Scientist: What surface does this antibody Fv cover on its target, a 2Fe-2S ferredoxin-type domain-containing protein from Burkholderiales?

The target is: MSATFTVRLQRPGADPAQFEAPGDLPVLLAAERAGLAMESSCRNGTCRSCICLMEAGSVAYRIAWPGLSADEKHEGWILPCVAYATGDLALALPL

The starting binder is: VH: EVQLVESGGGLVQPGGSLRLSCAASGFSFSLSKMNWVRQAPGKGLEWVGQIREKLFGYTTHYAESVKGRFTISRDDSKNSLYLQMNSLKTEDTAVYYCARLSNQPDYMDYWGQGTTVTVSS VL: DIVMTQTPLSLSVTPGQPASISCKSSQSFEDFVSQLFFNWVLQKPGQSPQRLIYEISNRDSGVPDRFSGSGSGTDFTLKISRVEAEDVGVYYCMQSWTLPTFGQGTKLEIK

In silico complex, binder last:
């Protein structure tokens, strides 16, 4: 049984939302299962339309080259369409 | 190598104004939330305010002690952070640091060396 | 704003002896996510501040294992099992769950 983590999502103009993200499911899909909309297009890590900020927590990628620079990863930017939670997360959607 | 270099400190009379600058290099400034933190002589650290990165609309937040008097701005094309200080009080006397503060594991906080502001008659 | 209150504000410790610093917050960090934003910061003499502990209890890289953090709710503690001369400085608890705030600082000195 894979671990499940809790995600807090700060949305522009809305109250924070919370949802559960299994460690074996991309964060975007977990949000959608919980009824929350997040921007996406390609869903394969190349277009960056799903980009959001991870203010705290950790993720892993199962693709070799997510569309993020090393600096973006260090600053906490993630692509939820291809990111897998490895702990509880605090995320913020950009405007 | 990461560098944050503050400038613009000096002696100013109460009620006066002063503008601080912070030049950033060695990291992706435009992707970072930036902060001003001050330390009065012999006192602890006090957060002054922050400005968000472009994707969050450059929104600003301030400590109550400076709200309405201080304004934070940034110019990503120059990798520069600014603090406009108006209606200065003697209580604003401090070393002012620009800082990039992180909650990411093993990703260091970056602080400048500070610039000194003295508000005195 | 969340007020962070540290005790004691000053410590004099004989080398090799333990030290303990308490931090109380004006609001509870009962939310699982809010705990991710609680940190300890050290400012050594003549240096800029640096993060020591993140997420209440995780040591940053290069921080000796004699430092440990713990706590929940409103009560948090930083412990040093054996104080060394290099540990002198001012220790701050800090939170960034809301707008960032620091505790008043605890000055650690060698006796």
């Amino acid at each position: 049984m894979s671990a499940t983590f809790t995600v807090r999502l700060q949305r522009p103009g809305a109250d924070p939302a919370q949802f559960e993200a299994p460690g074996d499911l991309p964060v975007l899909l977990a949000a959608e299962r919980a009824g929350l909309a997040m921007e996406s297009s390609c869903r394969n890590g190349t277009c960056r339309s799903c980009i959001c900020l991870m203010e705290a927590g950790s993720v892993a990628y199962r693709i070799a080259w997510p569309g993020l620079s090393a600096d973006e990863k260090h600053e906490g930017w993630i692509l939820p369409c291809v990111a897998y939670a490895t702990g509880d997360l605090a995320l913020a959607l950009p405007l | 190598e990461v560098q944050l270099v503050e400038s613009g400190g000096g002696l100013v009379q109460p009620g006066g104004s002063l503008r601080l600058s912070c030049a950033a290099s060695g990291f992706s400034f435009s992707l970072s939330k930036m902060n001003w933190v001050r330390q009065a002589p012999g006192k602890g650290l006090e957060w002054v305010g922050q400005i968000r990165e472009k994707l969050f609309g450059y929104t600003t937040h301030y400590a109550e002690s400076v709200k309405g008097r201080f304004t934070i701005s940034r110019d990503d094309s120059k990798n520069s952070l600014y603090l406009q200080m108006n209606s200065l009080k003697t209580e604003d006397t401090a070393v002012y640091y620009c800082a990039r503060l992180s909650n990411q594991p093993d990703y260091m906080d970056y602080w400048g060396q500070g610039t000194t502001v003295t508000v005195s008659s | 704003d969340i007020v962070m209150t540290q005790t004691p504000l000053s410590l004099s410790v004989t080398p090799g002896q333990p030290a303990s610093i308490s931090c109380k917050s004006s609001q509870s960090f009962e939310d699982f996510v809010s705990q991710l934003f609680f940190n300890w910061v050290l400012q050594k003499p003549g240096q800029s501040p640096q993060r020591l502990i993140y997420e209440i209890s995780n040591r940053d890289s290069g921080v000796p294992d004699r430092f440990s953090g713990s706590g929940s709710g409103t009560d948090f503690t930083l412990k040093i099992s054996r104080v060394e001369a290099e540990d002198v400085g001012v220790y701050y608890c800090m939170q960034s769950w809301t707008l960032p705030t620091f505790g008043q600082g605890t000055k650690l000195e060698i006796k």

Colleague: It covers an acidic helix bearing D71, E72 and E75, a hydrophobic patch around L53, W77 and P94, and strands carrying R8, E55 and A90. Every structure and outcome here comes from computation, with nothing measured. Binder residues are marked HC for heavy chain or LC for light, and unmarked ones are the target's. Numbering runs sequentially along each chain.

Scientist: In the first round, would the binder bind better or worse after HC R52->K?

Colleague: Far worse, by prediction. HC R52 forms a salt bridge with E55, and with lysine the binder cannot be reliably placed. The charge is unchanged, so arginine's reach or hydrogen-bonding geometry may matter.

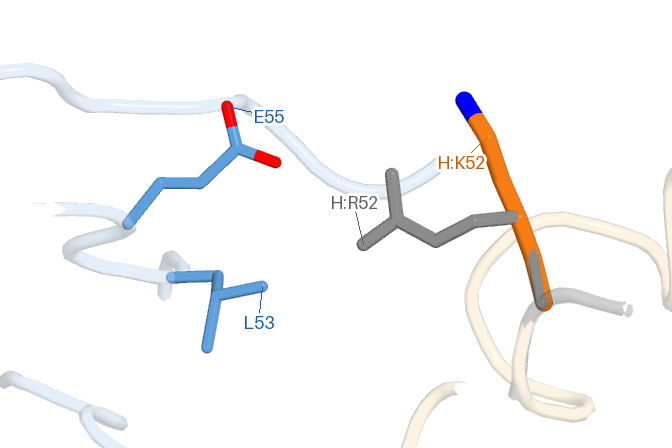
HC R52->K overlaid on the earlier pose, with the old side chain gray, the new one orange, and target L53 and E55 blue. Each close-up shows one of several predicted models, with close polar atoms joined by dashes; some don't hold up in repeat predictions, and the text doesn't count them.

Scientist: Is the LC F37->L variant predicted to be the better binder?

Colleague: No, it is predicted to be comparable, and is not kept. The ring lies against E55, A56 and A90, while leucine reaches only E55. New contacts may compensate: HC Q104 meets E75, and LC E55 hydrogen-bonds to the G57 backbone.

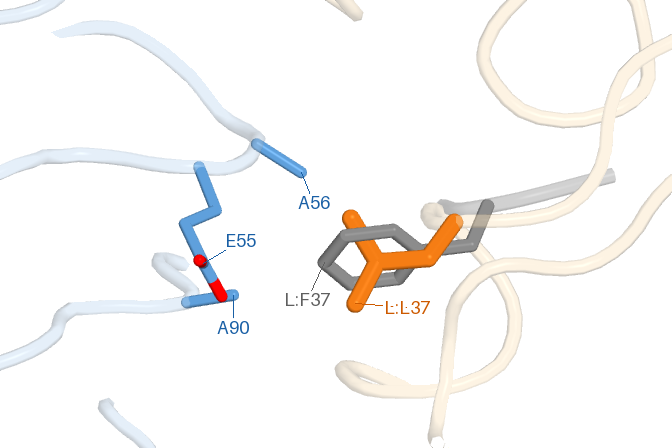
LC F37->L beside target E55, A56 and A90.

Scientist: Do HC S32->Y and LC F32->S together make the binder stickier?

Colleague: No, far less sticky in the model. HC Y32 keeps the hydrogen bond to E75 and leans against it, while LC S32 turns a faint touch on D88 into a hydrogen bond. But the binder shifts, HC R100 loses its salt bridge to E75, and HC Y107 lets go of H74 and E75. Crowding by the new tyrosine is plausible, though neither substitution is isolated.

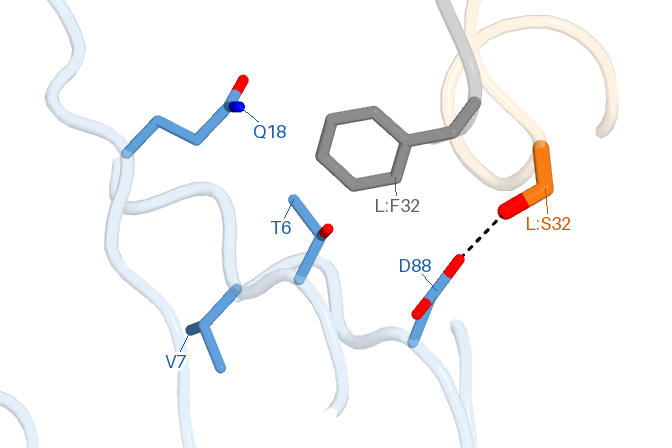
LC F32->S with target T6, V7, Q18 and D88.

Scientist: Would HC F56->W strengthen the grip?

Colleague: No, it weakens the predicted grip. Phenylalanine nestles among L53, W77, A92, L93 and P94. Tryptophan loses L53 and W77, suggesting that the larger ring fits this hydrophobic patch less well.

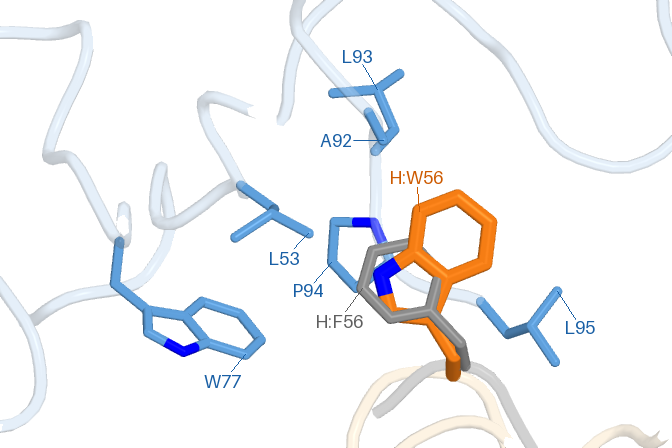
HC F56->W among target L53, W77 and A92 through L95.

Scientist: Would binding be better or worse after HC S28->T?

Colleague: Worse, the prediction says. Both side chains touch D71 and hydrogen-bond to it. Elsewhere, HC Y107 trades its hydrogen bond to E75 for one to the H74 backbone. That may contribute, but the local contacts don't explain the loss.

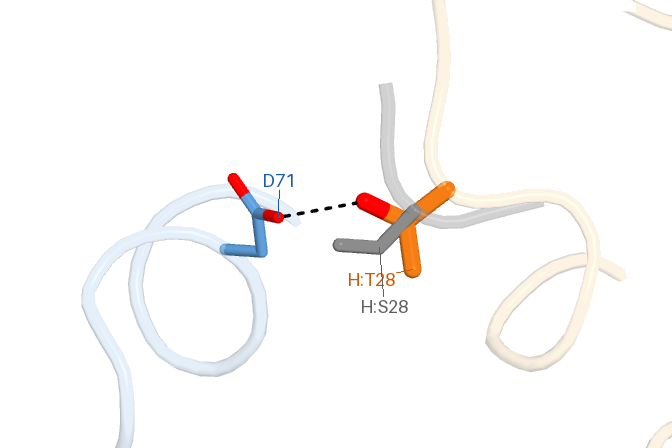
HC S28->T next to target D71.

Scientist: Is the variant with HC E53->L and LC F37->H predicted to bind better?

Colleague: No, it is predicted to be far worse. Originally HC E53 rests on W77, and LC F37 on E55, A56 and A90. The variant has no trustworthy placement, so I can neither describe its contacts nor divide the blame.

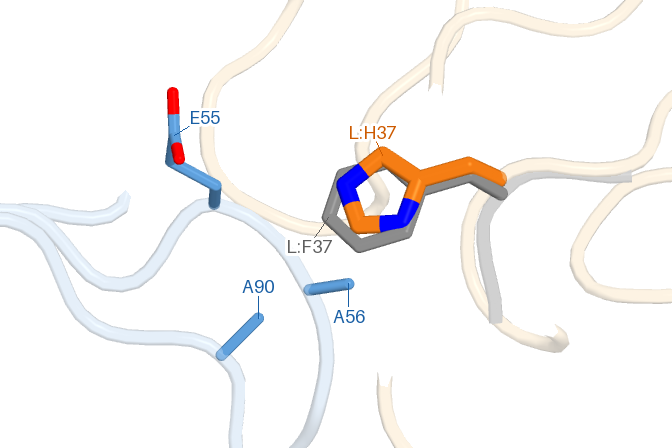
LC F37->H overlaid on the earlier pose, with target E55, A56 and A90.

Scientist: Does HC R52->G make it stickier?

Colleague: No, less sticky, as modelled. Glycine gives up the E55 salt bridge and makes no lasting contact in return. Yet it costs less than lysine does, a difference the contacts leave unexplained.

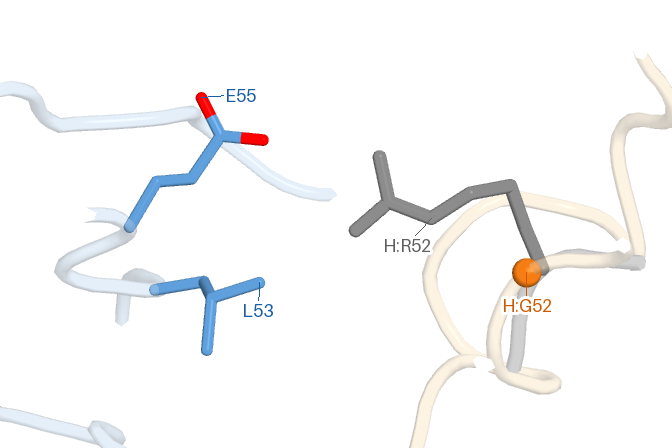
HC R52->G near target L53 and E55.

Scientist: Would LC F32->I strengthen its hold on the target?

Colleague: Yes, it strengthens predicted binding, and this variant replaces the starting design as the running best. Phenylalanine only grazes D88, whereas isoleucine settles against T6. A compact, branched side chain may sit more easily against that strand.

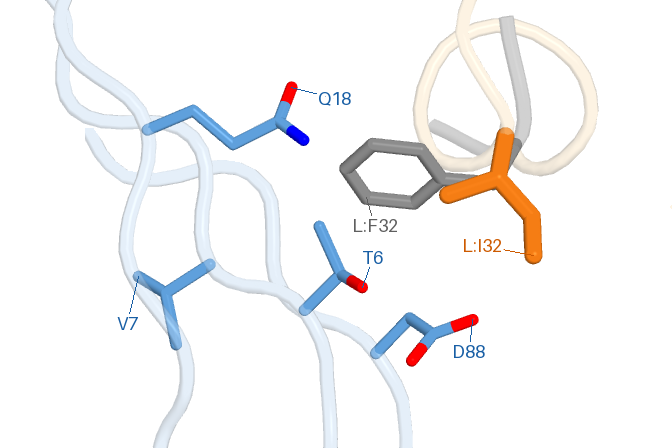
LC F32->I with target T6, V7, Q18 and D88.

Scientist: Would that design bind better or worse after HC E53->Q?

Colleague: Better, by prediction, so it joins LC I32 in the running best. Glutamate in that design only brushes L53 and W77. Glutamine rests against W77, and HC L31 gains both packing and a backbone hydrogen bond there. Removing a charge beside a hydrophobic patch probably helps the loops settle.

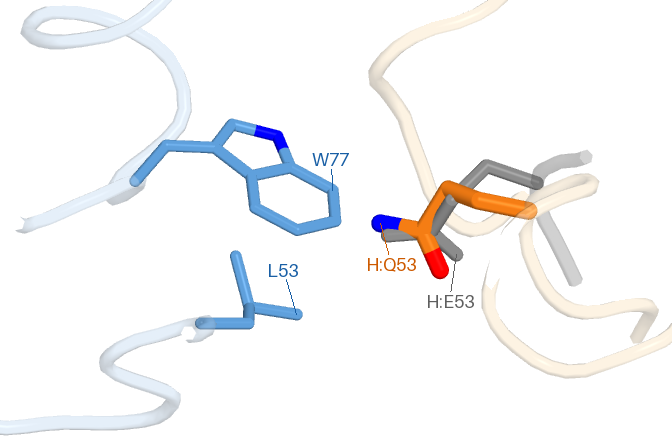
HC E53->Q beside target L53 and W77.

Scientist: Is the LC W97->Y variant predicted to be the better binder?

Colleague: No, the prediction is comparable, and tryptophan stays. Either ring lies against R8, as aromatics often do with arginine. An added hydrogen bond from LC D31 to Q18 brings no evident benefit.

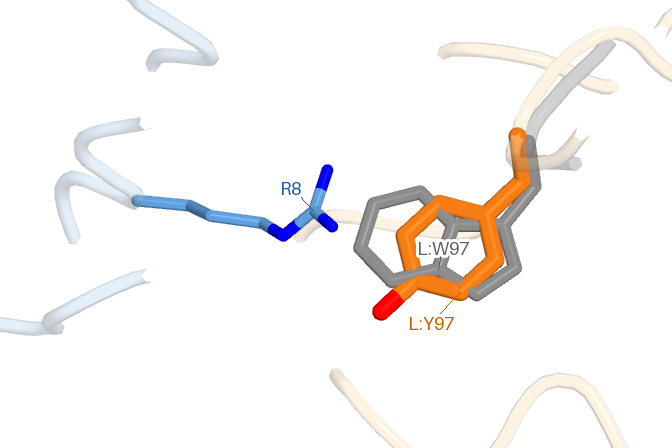
LC W97->Y next to target R8.

Scientist: Does HC F56->S make the binder stickier?

Colleague: No, it is expected to be far less sticky. The ring's packing across the hydrophobic patch gives way to glancing contacts with L53, W77 and L95. Serine seems too small and polar, and together with tryptophan it suggests a site with a preferred size and shape.

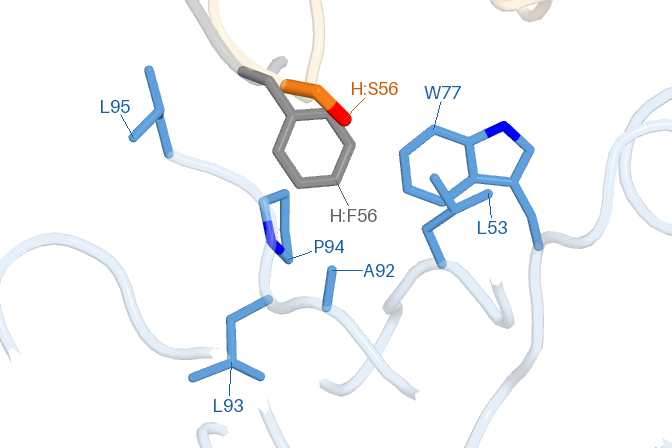
HC F56->S among target L53, W77 and A92 through L95.

Scientist: Would HC Y107->S strengthen the grip?

Colleague: No, it greatly weakens the computed grip. In the running best, tyrosine lies against H74 and hydrogen-bonds to the K73 backbone, while serine holds nothing consistently. Hydrogen bonds also vanish from HC L31 to W77, HC S32 to E75 and HC Q104 to M54. New contacts from HC N103 to L53 and E75, and from HC Q104 to G57, apparently fail to compensate.

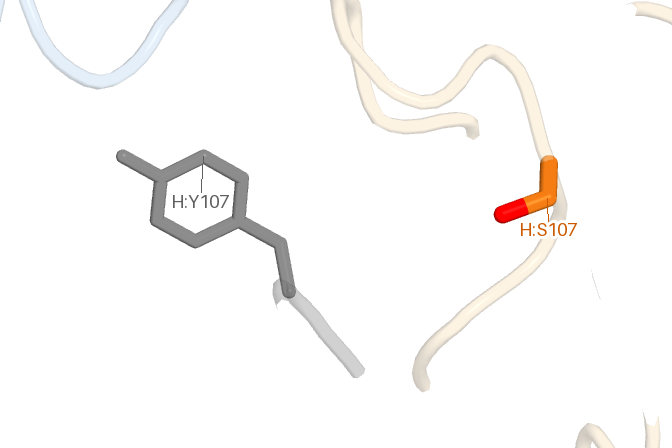
HC Y107->S with the old binder overlaid on the new pose and no target residue near enough to draw.

Scientist: Would binding be better or worse after HC R52->Y with HC Y107->E?

Colleague: Better in the model, and both enter the running best. HC Y52 replaces the E55 salt bridge with a hydrogen bond and packing, so a positive charge there appears dispensable. HC E107 keeps contact with H74 but drops the bond to K73. HC L31 also loses its packing on W77, and HC Q104 a hydrogen bond to the E55 backbone. This round cannot show which substitution supplies the gain.

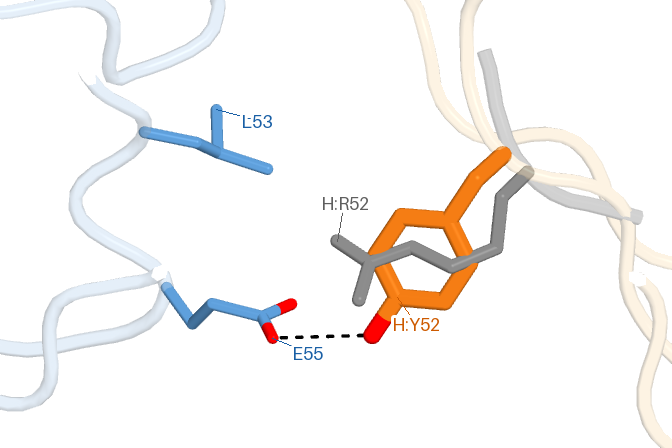
HC R52->Y near target L53 and E55.

Scientist: Is the HC L31->F variant predicted to bind better?

Colleague: No, it is predicted to be similar, so leucine remains. Both cover D71, E72 and E75 and make the backbone hydrogen bond to W77. The extra bulk finds no new partner, and HC Q104 loses contact with G76.

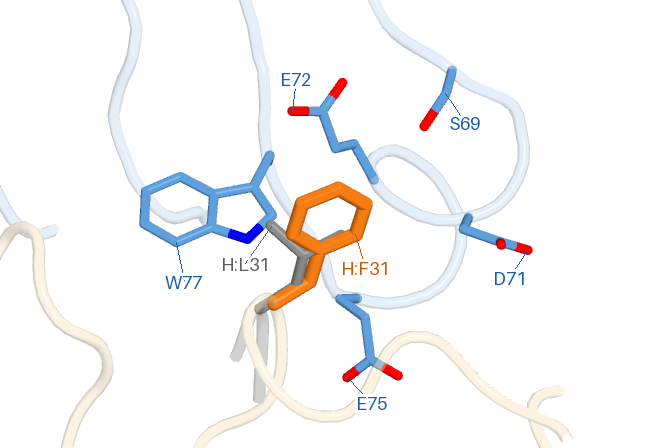
HC L31->F with target S69, D71, E72, E75 and W77.

Scientist: Do HC Y52->H and HC E107->R make it stickier?

Colleague: No, less sticky by prediction, and neither is kept. Histidine loses tyrosine's hold on E55. Arginine still touches H74 and adds hydrogen bonds to the K73 and H74 backbones, while HC Q104 leaves G76. Losing E55 may outweigh those additions, but the effects cannot be separated.

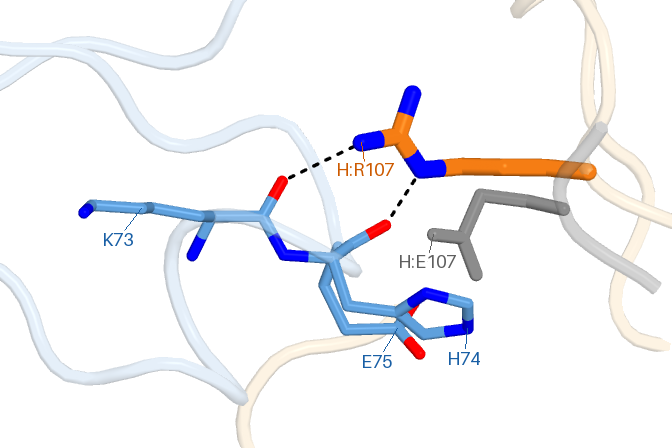
HC E107->R beside target K73, H74 and E75.

Scientist: Which design comes out best overall?

Colleague: The one carrying LC F32->I, HC E53->Q, HC R52->Y and HC Y107->E. It is predicted to bind far better than the start, with a confidently modelled interface.

Its sequence is: VH: EVQLVESGGGLVQPGGSLRLSCAASGFSFSLSKMNWVRQAPGKGLEWVGQIYQKLFGYTTHYAESVKGRFTISRDDSKNSLYLQMNSLKTEDTAVYYCARLSNQPDEMDYWGQGTTVTVSS VL: DIVMTQTPLSLSVTPGQPASISCKSSQSFEDIVSQLFFNWVLQKPGQSPQRLIYEISNRDSGVPDRFSGSGSGTDFTLKISRVEAEDVGVYYCMQSWTLPTFGQGTKLEIK

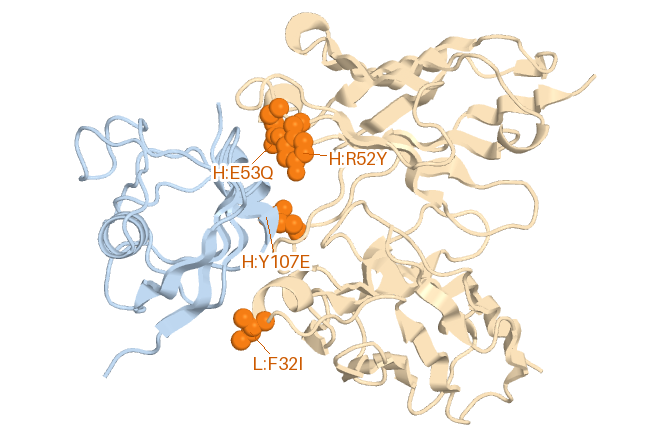
The final complex, with the target pale blue, the binder pale orange and the substituted side chains as orange spheres.

Scientist: So what does this target want from a binder?

Colleague: On the hydrophobic patch, the predictions favor phenylalanine at HC 56 and neutral glutamine at HC 53, with HC L55 against W77. At E55 they favor the HC K33 salt bridge plus a side chain at HC 52 that reaches and bonds to it. Tyrosine there does best, in combination with glutamate at HC 107, which is long enough to touch H74.

Along the helix, they favor serines at HC 28 and HC 32 for D71 and E75, HC R100 paired with E75, and leucine or phenylalanine at HC 31. On the strands, they prefer isoleucine at LC 32, and accept phenylalanine or leucine at LC 37 and tryptophan or tyrosine at LC 97.

They argue against lysine or glycine at HC 52, tryptophan or serine at HC 56, threonine at HC 28, serine at HC 107, and changes that add hydrogen bonds while loosening the hold on E55 or E75.